The surface this binder covers is made largely of loops, rich in lysine, arginine and histidine, with a methionine among them. It belongs to the UPF0310 protein PYRAB08750 from Pyrococcus abyssi.

Target sequence: MSYWLCITNRDNWKVVKEKNVWGVPRRHENTMKRVKPGDKLVFYVKQESRKGEVLEPMIVGIFEVVSEPYSDSTKIFKSHTPGETYPIRVKIRPIKIGEVKFKPLIPKLSFIKNKKKWSGHLMGKAMREIPEEDYKLIESLL

The starting design, a helical minibinder of 64 residues: DEDDEENIYDIFFEMYREVLEEALNKGIKNVSRKEFQKYFFEKVDELMEPEIVIKLKKKFKEYR

Predicted complex (target, then binder):
């Protein structure tokens, strides 16, 4: 069983919750191929700035993977990249939905090796594997 | 640590868009390339390891 951090924004988090699906770009297919039914997905939403307000990064939910990876180019996710549909997908089901502030967790998360430049561990990724110990910490707080 | 060298394009465009969105949220519609470079370089220095910063700054100078 593997544990994954899925890195998204609030618009696509709404899609994840509504459709019970996660998707990544085709160039990240090799990462998604490692995902198996029974794996856990932890959803993270980025810091966002809206109308002078800063929405801080949050952990927002835990889902279980319930399918093998599959291809589906139906446009359900939003992207700034023309033609991007996040077509490498898995079906998921919710385990926990909530909100936990991410920044207070940073000192305790073992996958974040550089605490001063923590966002570099997430930048440019749709998802990444995390250690079981980090998953258990996050799970305990939701 | 994943191979960030394979991800330089993804990191670059994510960073570029974040800087652009921050400028737009502040009401800055016409940012000169020199001003945008300043904001971009400051952000990469703040967020990324020095090895990756060098590559992102190089890619910025090549990108229009």
């Amino acid at each position: 069983m593997s544990y994954w951090l899925c890195i998204t924004n609030r618009d696509n988090w709404k899609v994840v919750k509504e459709k019970n699906v996660w998707g990544v770009p085709r160039r990240h297919e090799n990462t998604m191929k490692r995902v198996k039914p029974g794996d856990k997905l932890v959803f993270y939403v980025k810091q966002e700035s809206r109308k002078g307000e800063v929405l801080e990064p949050m952990i927002v939910g835990i889902f279980e993977v319930v399918s093998e990876p599959y291809s589906d180019s139906t446009k359900i996710f939003k992207s700034h990249t023309p033609g991007e549909t996040y077509p490498i997908r898995v079906k998921i089901r919710p385990i926990k939905i909530g909100e936990v502030k991410f920044k207070p967790l940073i000192p305790k998360l073992s996958f974040i090796k550089n605490k001063k430049k923590w966002s570099g561990h997430l930048m440019g990724k749709a998802m990444r594997e995390i250690p079981e110990e980090d998953y258990k910490l996050i799970e305990s707080l939701l | 640590d994943e191979d960030d060298e394979e991800n330089i394009y993804d990191i670059f465009f994510e960073m570029y868009r974040e800087v652009l969105e921050e400028a737009l949220n502040k009401g800055i519609k016409n940012v000169s390339r020199k001003e945008f470079q300043k904001y971009f370089f400051e952000k990469v220095d703040e967020l990324m390891e020095p090895e990756i910063v060098i590559k992102l700054k190089k890619k910025f100078k090549e990108y229009r």

Every structure here is computed, and every effect comes from a model's assessment of the interface rather than from measurement. Each round mutates the template, meaning the best binder so far, and only improvements are carried forward.

Round 1 changes aspartate 10 to leucine and asparagine 25 to threonine, both in the binder's second helix. Asp10 forms a salt bridge with the target's Arg27 and rests against Gly124, while Asn25 grazes target Ser49 and Arg50. Is the pair beneficial, detrimental or neutral?

Result: Detrimental, by prediction. The binder cannot be placed reliably, so there are no new contacts to read. Losing the charge that pairs with Arg27 is a plausible cause, but either mutation could be responsible.

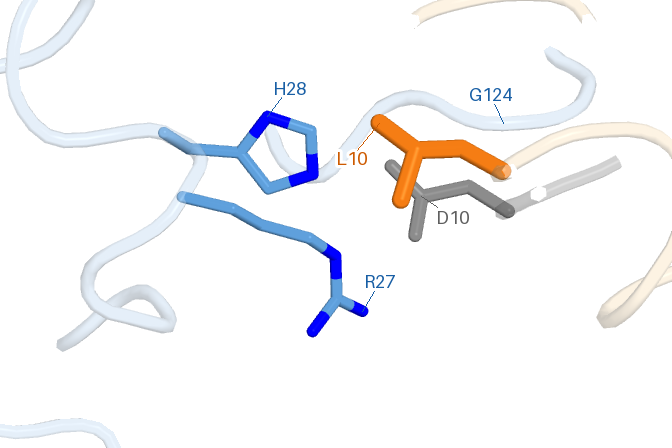
Aspartate 10 to leucine, with the old side chain gray, the new one orange, and target Arg27, His28 and Gly124 blue. The close-ups each come from a single predicted structure, whose polar contacts are dashed; some don't hold up in repeat predictions, and the text doesn't count them.

Round 2 changes glutamate 49 to glutamine, at a loop position that hydrogen bonds to the target's Asn114. Does this improve binding?

Result: No, predicted binding stays about the same. Gln49 only brushes target Asn114, Lys117 and His121, and binder Met15 loses its packing against target Met123. Neither the charge nor the hydrogen bond seems essential.

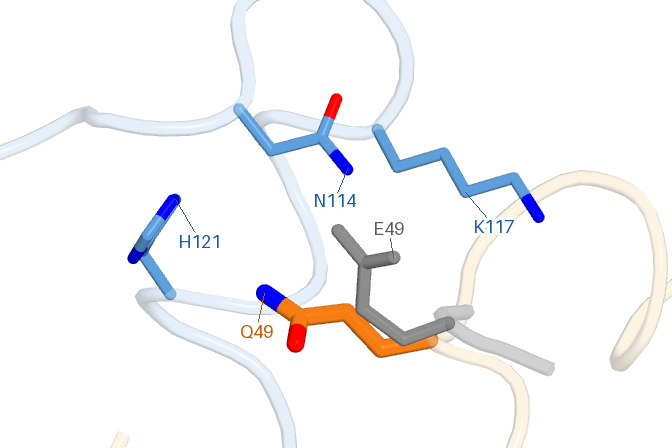
Glutamate 49 to glutamine, with target Asn114, Lys117 and His121.

Round 3 changes arginine 17 to serine in the second helix, where the arginine lies against the target's His80. Does the variant bind more tightly than the template?

Result: No, about as tightly in the model. Ser17 hardly reaches His80, but binder Glu21 gains packing and a hydrogen bond with target Ser49, and binder Asn25 meets target Gly52. These gains may offset the loss.

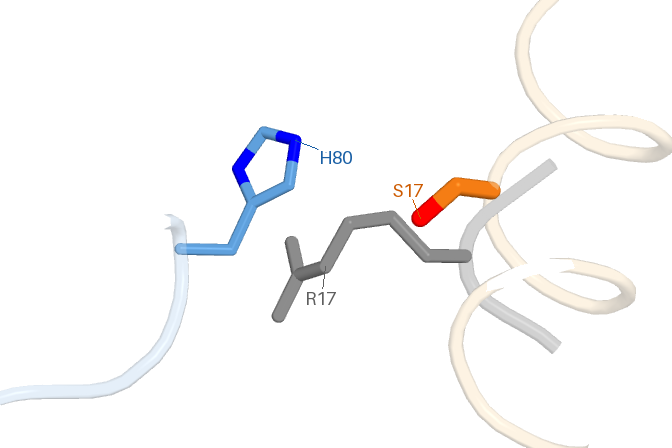
Arginine 17 to serine, with target His80.

Round 4 changes methionine 48 to glutamine. This loop residue nestles against the target's Gly120 and Met123, and its backbone hydrogen bonds to Lys117. Is the variant a stronger binder?

Result: No, it is predicted to be far weaker, with no dependable placement on the target. Glutamine is close to methionine in size but ends in a polar amide, which suggests that this spot needs a nonpolar side chain.

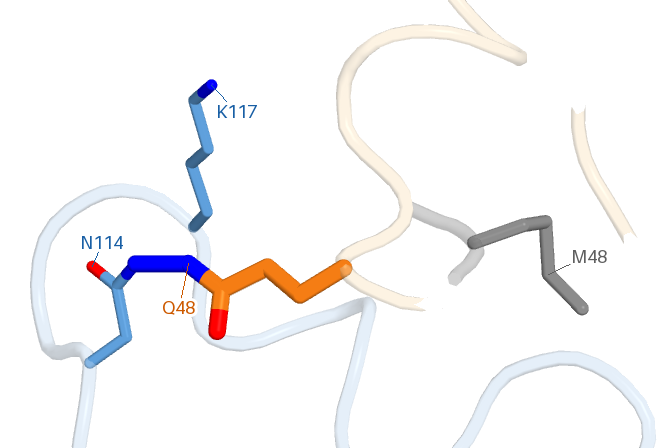
Methionine 48 to glutamine, with the old binder overlaid on the new pose and target Asn114 and Lys117 drawn.

Round 5 changes glutamate 46 to tyrosine in the third helix, where the glutamate just reaches the target's Lys117. How does binding compare with the template's?

Result: It is modelled as weaker. Tyr46 still only skims Lys117. Binder Asp4 loses its salt bridge to target Lys125, and target Met123 gains packing from binder Glu18 while losing it from Met48. The cost may come from these indirect shifts, or from removing an acid near a positive surface.

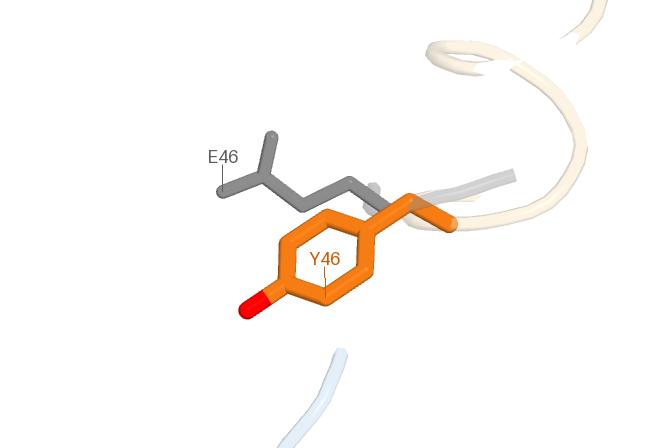
Glutamate 46 to tyrosine, with no target residue near enough to draw.

Round 6 changes methionine 48 to glutamate and glutamate 49 to alanine. The first sits against target Gly120 and Met123, and the second hydrogen bonds to Asn114. Beneficial, detrimental or neutral?

Result: Strongly detrimental in the prediction, which finds no convincing arrangement of the complex. A charge at 48 probably suits the nonpolar contact no better than glutamine does, though the alanine's share is unknown.

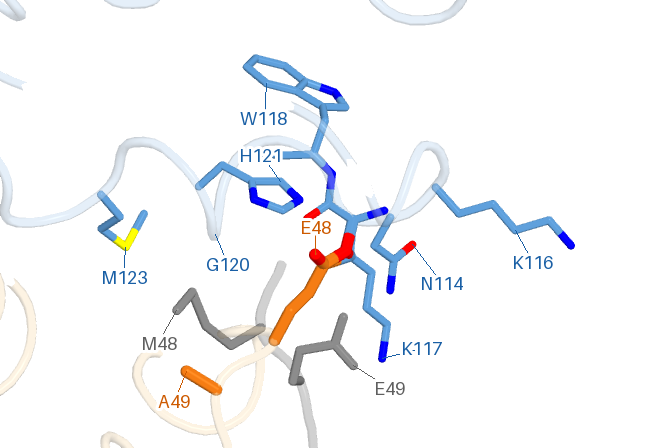
Methionine 48 to glutamate and glutamate 49 to alanine, with target residues including Asn114, Lys117, Gly120 and Met123.

Round 7 changes arginine 17 to histidine and glutamate 18 to tryptophan. In the second helix, Arg17 leans on the target's His80 and Glu18 makes glancing contact with Met123. Does the pair improve binding?

Result: Yes, predicted binding rises greatly, and this becomes the template. His17 keeps the His80 contact and Trp18 packs against Met123. Covering that methionine with a hydrophobic side chain instead of an acid is a likely benefit, although the two mutations cannot be separated. Binder Glu21 and Asn25 also engage target Ser49 and Gly52, as they do in round 3 without a net gain.

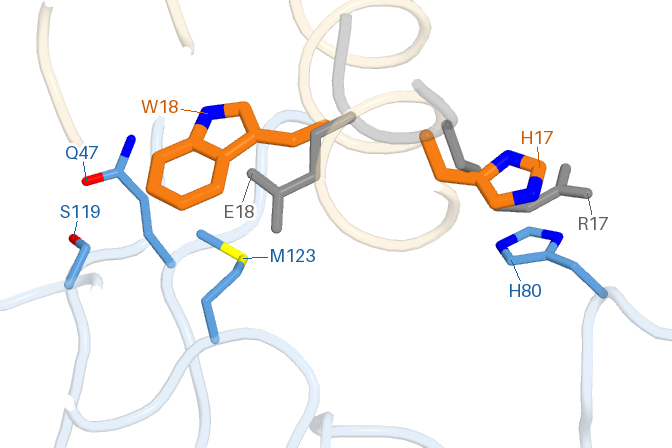
Arginine 17 to histidine and glutamate 18 to tryptophan, with target Gln47, His80, Ser119 and Met123.

Round 8 changes glutamate 2 to asparagine and tyrosine 9 to serine. Glu2, in the first helix, has no lasting contact, while Tyr9, in the second, lies against the target's Arg27. Does the variant bind more tightly than the new template?

Result: No, it is expected to bind about as tightly. Neither new residue holds on to the target. Among other shifts, binder Asp10 loses a hydrogen bond to target His28, and binder Met48 leaves target Met123. These contacts appear dispensable here.

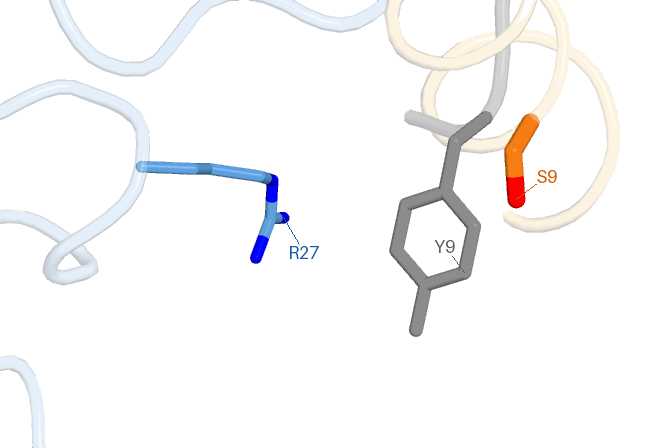
Tyrosine 9 to serine, with target Arg27.

Round 9 changes asparagine 7 to tryptophan and tyrosine 9 to aspartate. Asn7, in a loop, lightly touches target His28, Gly124 and Lys125, and Tyr9 rests on Arg27. Is this a stronger binder?

Result: No, it is predicted to bind about as well. Trp7 lies against Lys125, and Asp9 finds no steady partner. Binder Glu2 hydrogen bonds to target His28 and Thr31, and binder Glu6 settles against Arg27, perhaps standing in for the tyrosine.

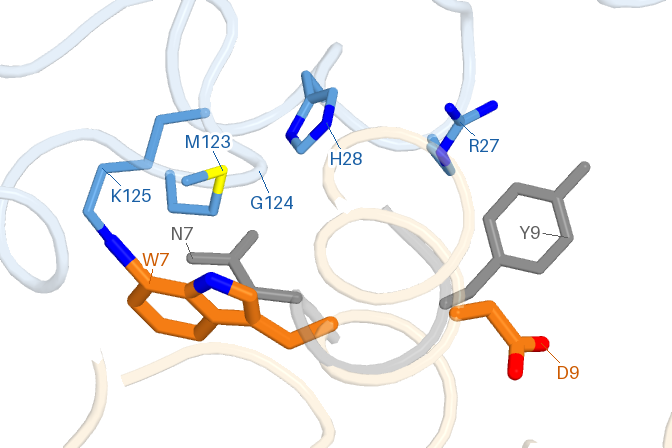
Asparagine 7 to tryptophan and tyrosine 9 to aspartate, with target Arg27, His28, Met123, Gly124 and Lys125.

Round 10 changes methionine 48 to glutamine again, now with His17 and Trp18 in the binder. The methionine still contacts target Lys117, Gly120 and Met123. How does the variant compare with this template?

Result: Its computed binding is far weaker, and its position on the target is uncertain. The improved second helix apparently cannot make up for a polar residue at 48.

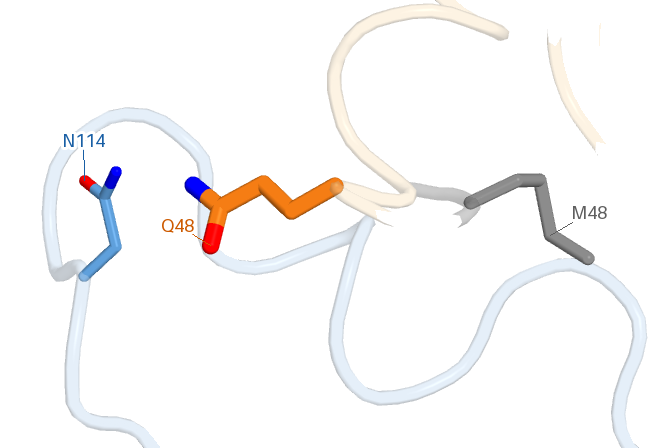
Methionine 48 to glutamine, with the old binder overlaid on the new pose and target Asn114 drawn.

Round 11 changes aspartate 1 to tryptophan and methionine 48 to aspartate. Asp1, at the binder's tip, grazes target Lys125, while Met48 covers target Gly120 and Met123. Beneficial, detrimental or neutral?

Result: Strongly detrimental in the model, with no trustworthy pose. Given the other substitutions at 48, the short, charged aspartate is the likelier cause, though the tryptophan may contribute.

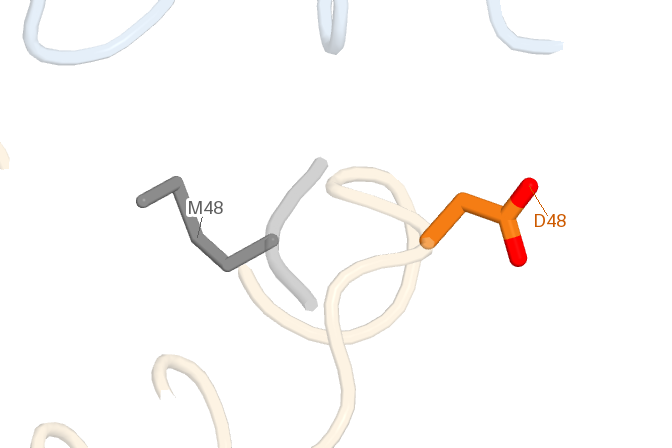
Methionine 48 to aspartate, with the old binder overlaid on the new pose and no target residue near enough to draw.

Round 12 changes aspartate 10 to tyrosine and glutamate 21 to histidine, both in the second helix. Asp10 pairs with the target's Arg27 and hydrogen bonds to His28, and Glu21 hydrogen bonds to the backbone of target Ser49. Does binding improve?

Result: No, predicted binding is much worse, and the model cannot settle on a placement. As in round 1, losing the acid beside Arg27 is a reasonable suspect, but again a second mutation clouds the inference.

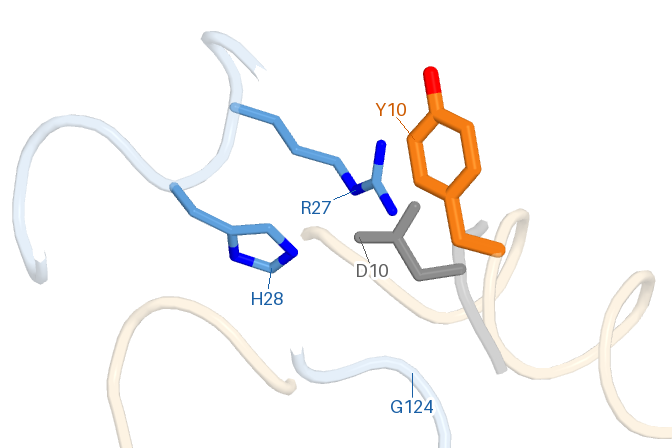
Aspartate 10 to tyrosine, with target Arg27, His28 and Gly124.

Round 13 changes isoleucine 11 to valine, shortening a second-helix side chain that presses on the target's Met123. Does it bind more tightly than the template?

Result: No, about as tightly, by prediction. Val11 still reaches Met123, although binder His17 slips off target His80. The smaller hydrophobic group seems sufficient.

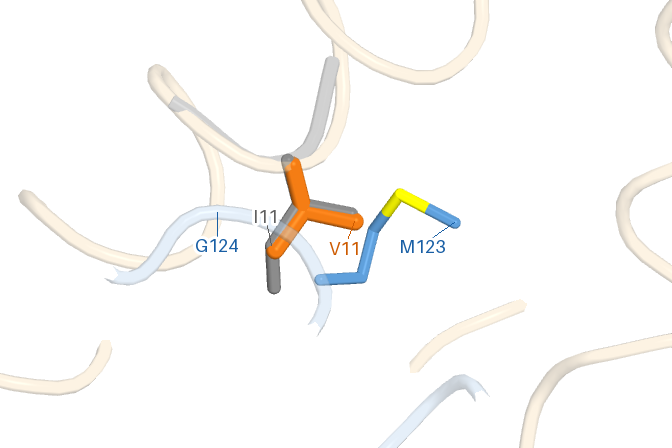
Isoleucine 11 to valine, with target Met123 and Gly124.

Round 14 changes aspartate 3 to tyrosine and asparagine 25 to valine. Asp3, in the first helix, has no stable partner. Asn25 now lies against target Ser49, Arg50 and Gly52 and hydrogen bonds to the backbone of Gly52 and Glu53. Is the variant a stronger binder?

Result: No, it is modelled as far weaker. Val25 keeps only the Ser49 contact. Tyr3 lands on target Gly120, the binder's first two residues reach target Lys125 and His121, and binder Met48 parts from target Met123. A branched valine may fit poorly, or the repositioned tip may disturb the patch that Met48 uses.

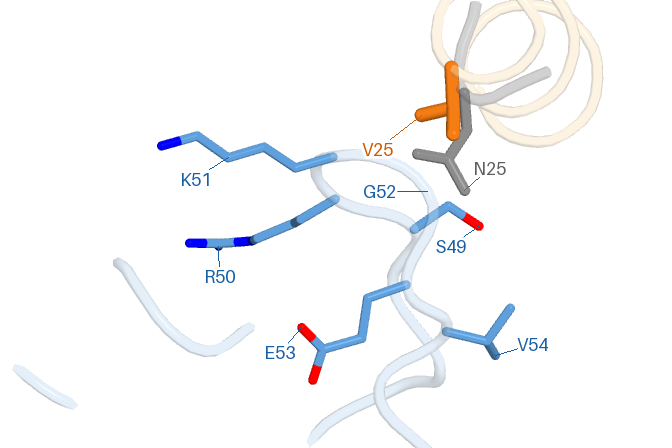
Asparagine 25 to valine, with target Ser49 through Val54.

Round 15 changes leucine 24 to glutamate and glutamate 49 to proline. Leu24, in the second helix, makes no consistent contact, and Glu49 hydrogen bonds to target Asn114. How does binding compare with the template's?

Result: It is predicted to be much the same. Pro49 brushes target Lys117, which loses its hydrogen bond to the backbone of binder Met48. Binder Asp3 may compensate through a salt bridge to target Arg34 and contacts with Lys125 and Arg128.

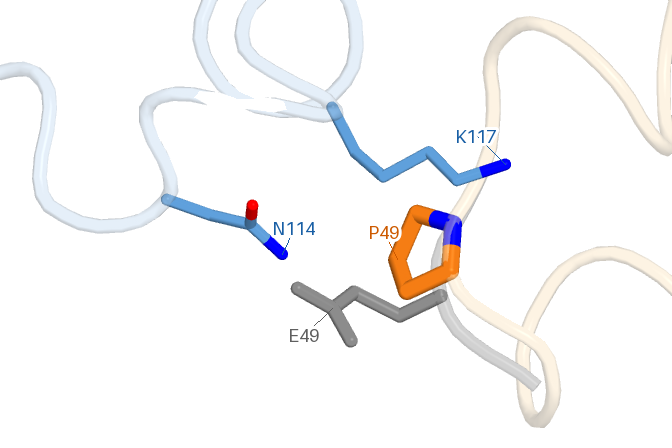
Glutamate 49 to proline, with target Asn114 and Lys117.

Round 16 changes asparagine 25 to alanine. The asparagine sits against target Ser49, Arg50 and Gly52, with hydrogen bonds to the backbone of Gly52 and Glu53. Beneficial, detrimental or neutral?

Result: Beneficial in the prediction, and Ala25 joins the template. It fits against Ser49 and Arg50 without those hydrogen bonds. Alanine is small and favors helices, which may matter more here. That reading also fits the poorer variants carrying threonine or valine, both branched close to the backbone.

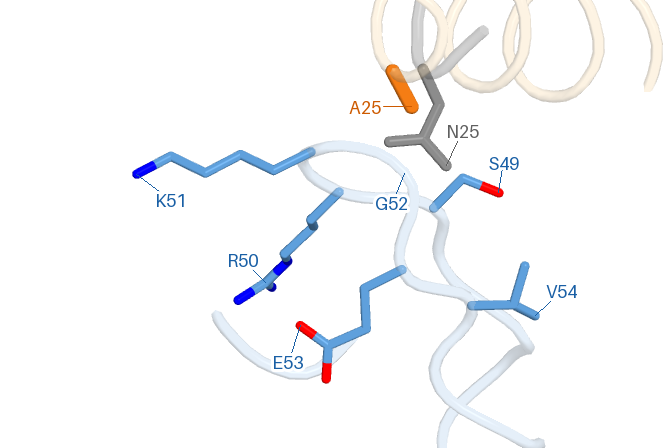
Asparagine 25 to alanine, with target Ser49 through Val54.

Round 17 changes aspartate 1 to serine and tryptophan 18 to methionine. Asp1 has no persistent contact in this template, while Trp18 spans the target's Gln47 and Met123. Does binding improve?

Result: Yes, predicted binding rises slightly, and both mutations are kept. Ser1 has no steady partner, and Met18 retains only Met123, which loses its contact with binder Met15. The contacts do not explain the gain, and neither mutation can be credited alone.

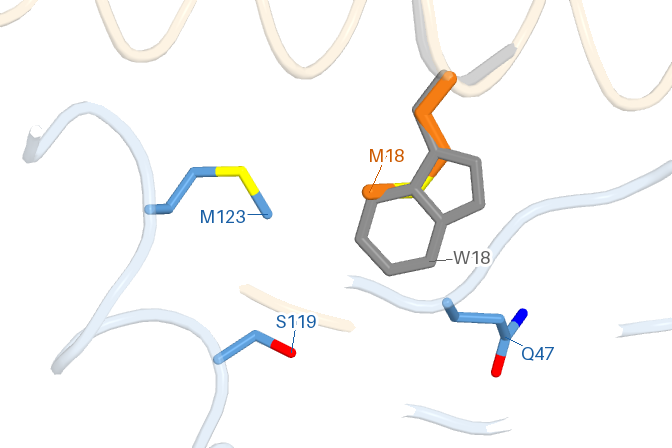
Tryptophan 18 to methionine, with target Gln47, Ser119 and Met123.

The best design overall carries aspartate 1 to serine, arginine 17 to histidine, glutamate 18 to methionine and asparagine 25 to alanine. It is predicted to bind far better than the start, with a confidently modelled interface.

Final sequence: SEDDEENIYDIFFEMYHMVLEEALAKGIKNVSRKEFQKYFFEKVDELMEPEIVIKLKKKFKEYR

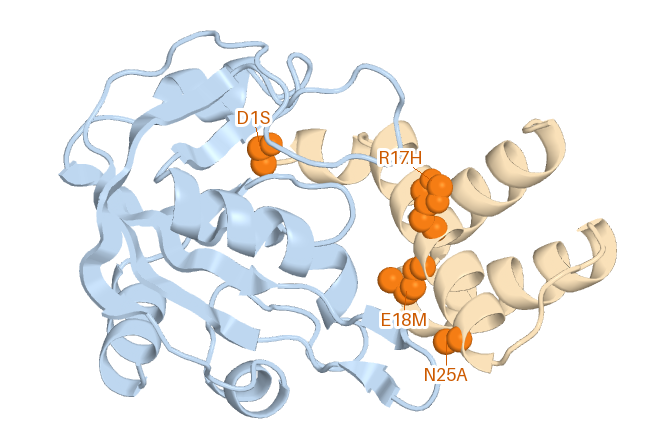
The final complex, with the target pale blue, the binder pale orange and the side chains that differ from the start as orange spheres.

So what does this target want? The predictions favor hydrophobic side chains around its Met123 and Gly120. The clearest case is methionine at binder position 48, joined by isoleucine or valine at 11 and methionine or tryptophan at 18. Around that center, the favored designs offer acids: binder Asp10 pairs with target Arg27, binder Glu14 with target Lys46, and binder Glu21 hydrogen bonds to the backbone of target Ser49, though none is tested alone. They also keep histidine at 17 against target His80, and favor a small alanine at 25 beside target Ser49 and Arg50.

Binder positions 9 and 49 appear tolerant. The predictions argue against polar or acidic residues at 48 and tyrosine at 46 and, less certainly, against removing the acid at 10 or placing threonine or valine at 25.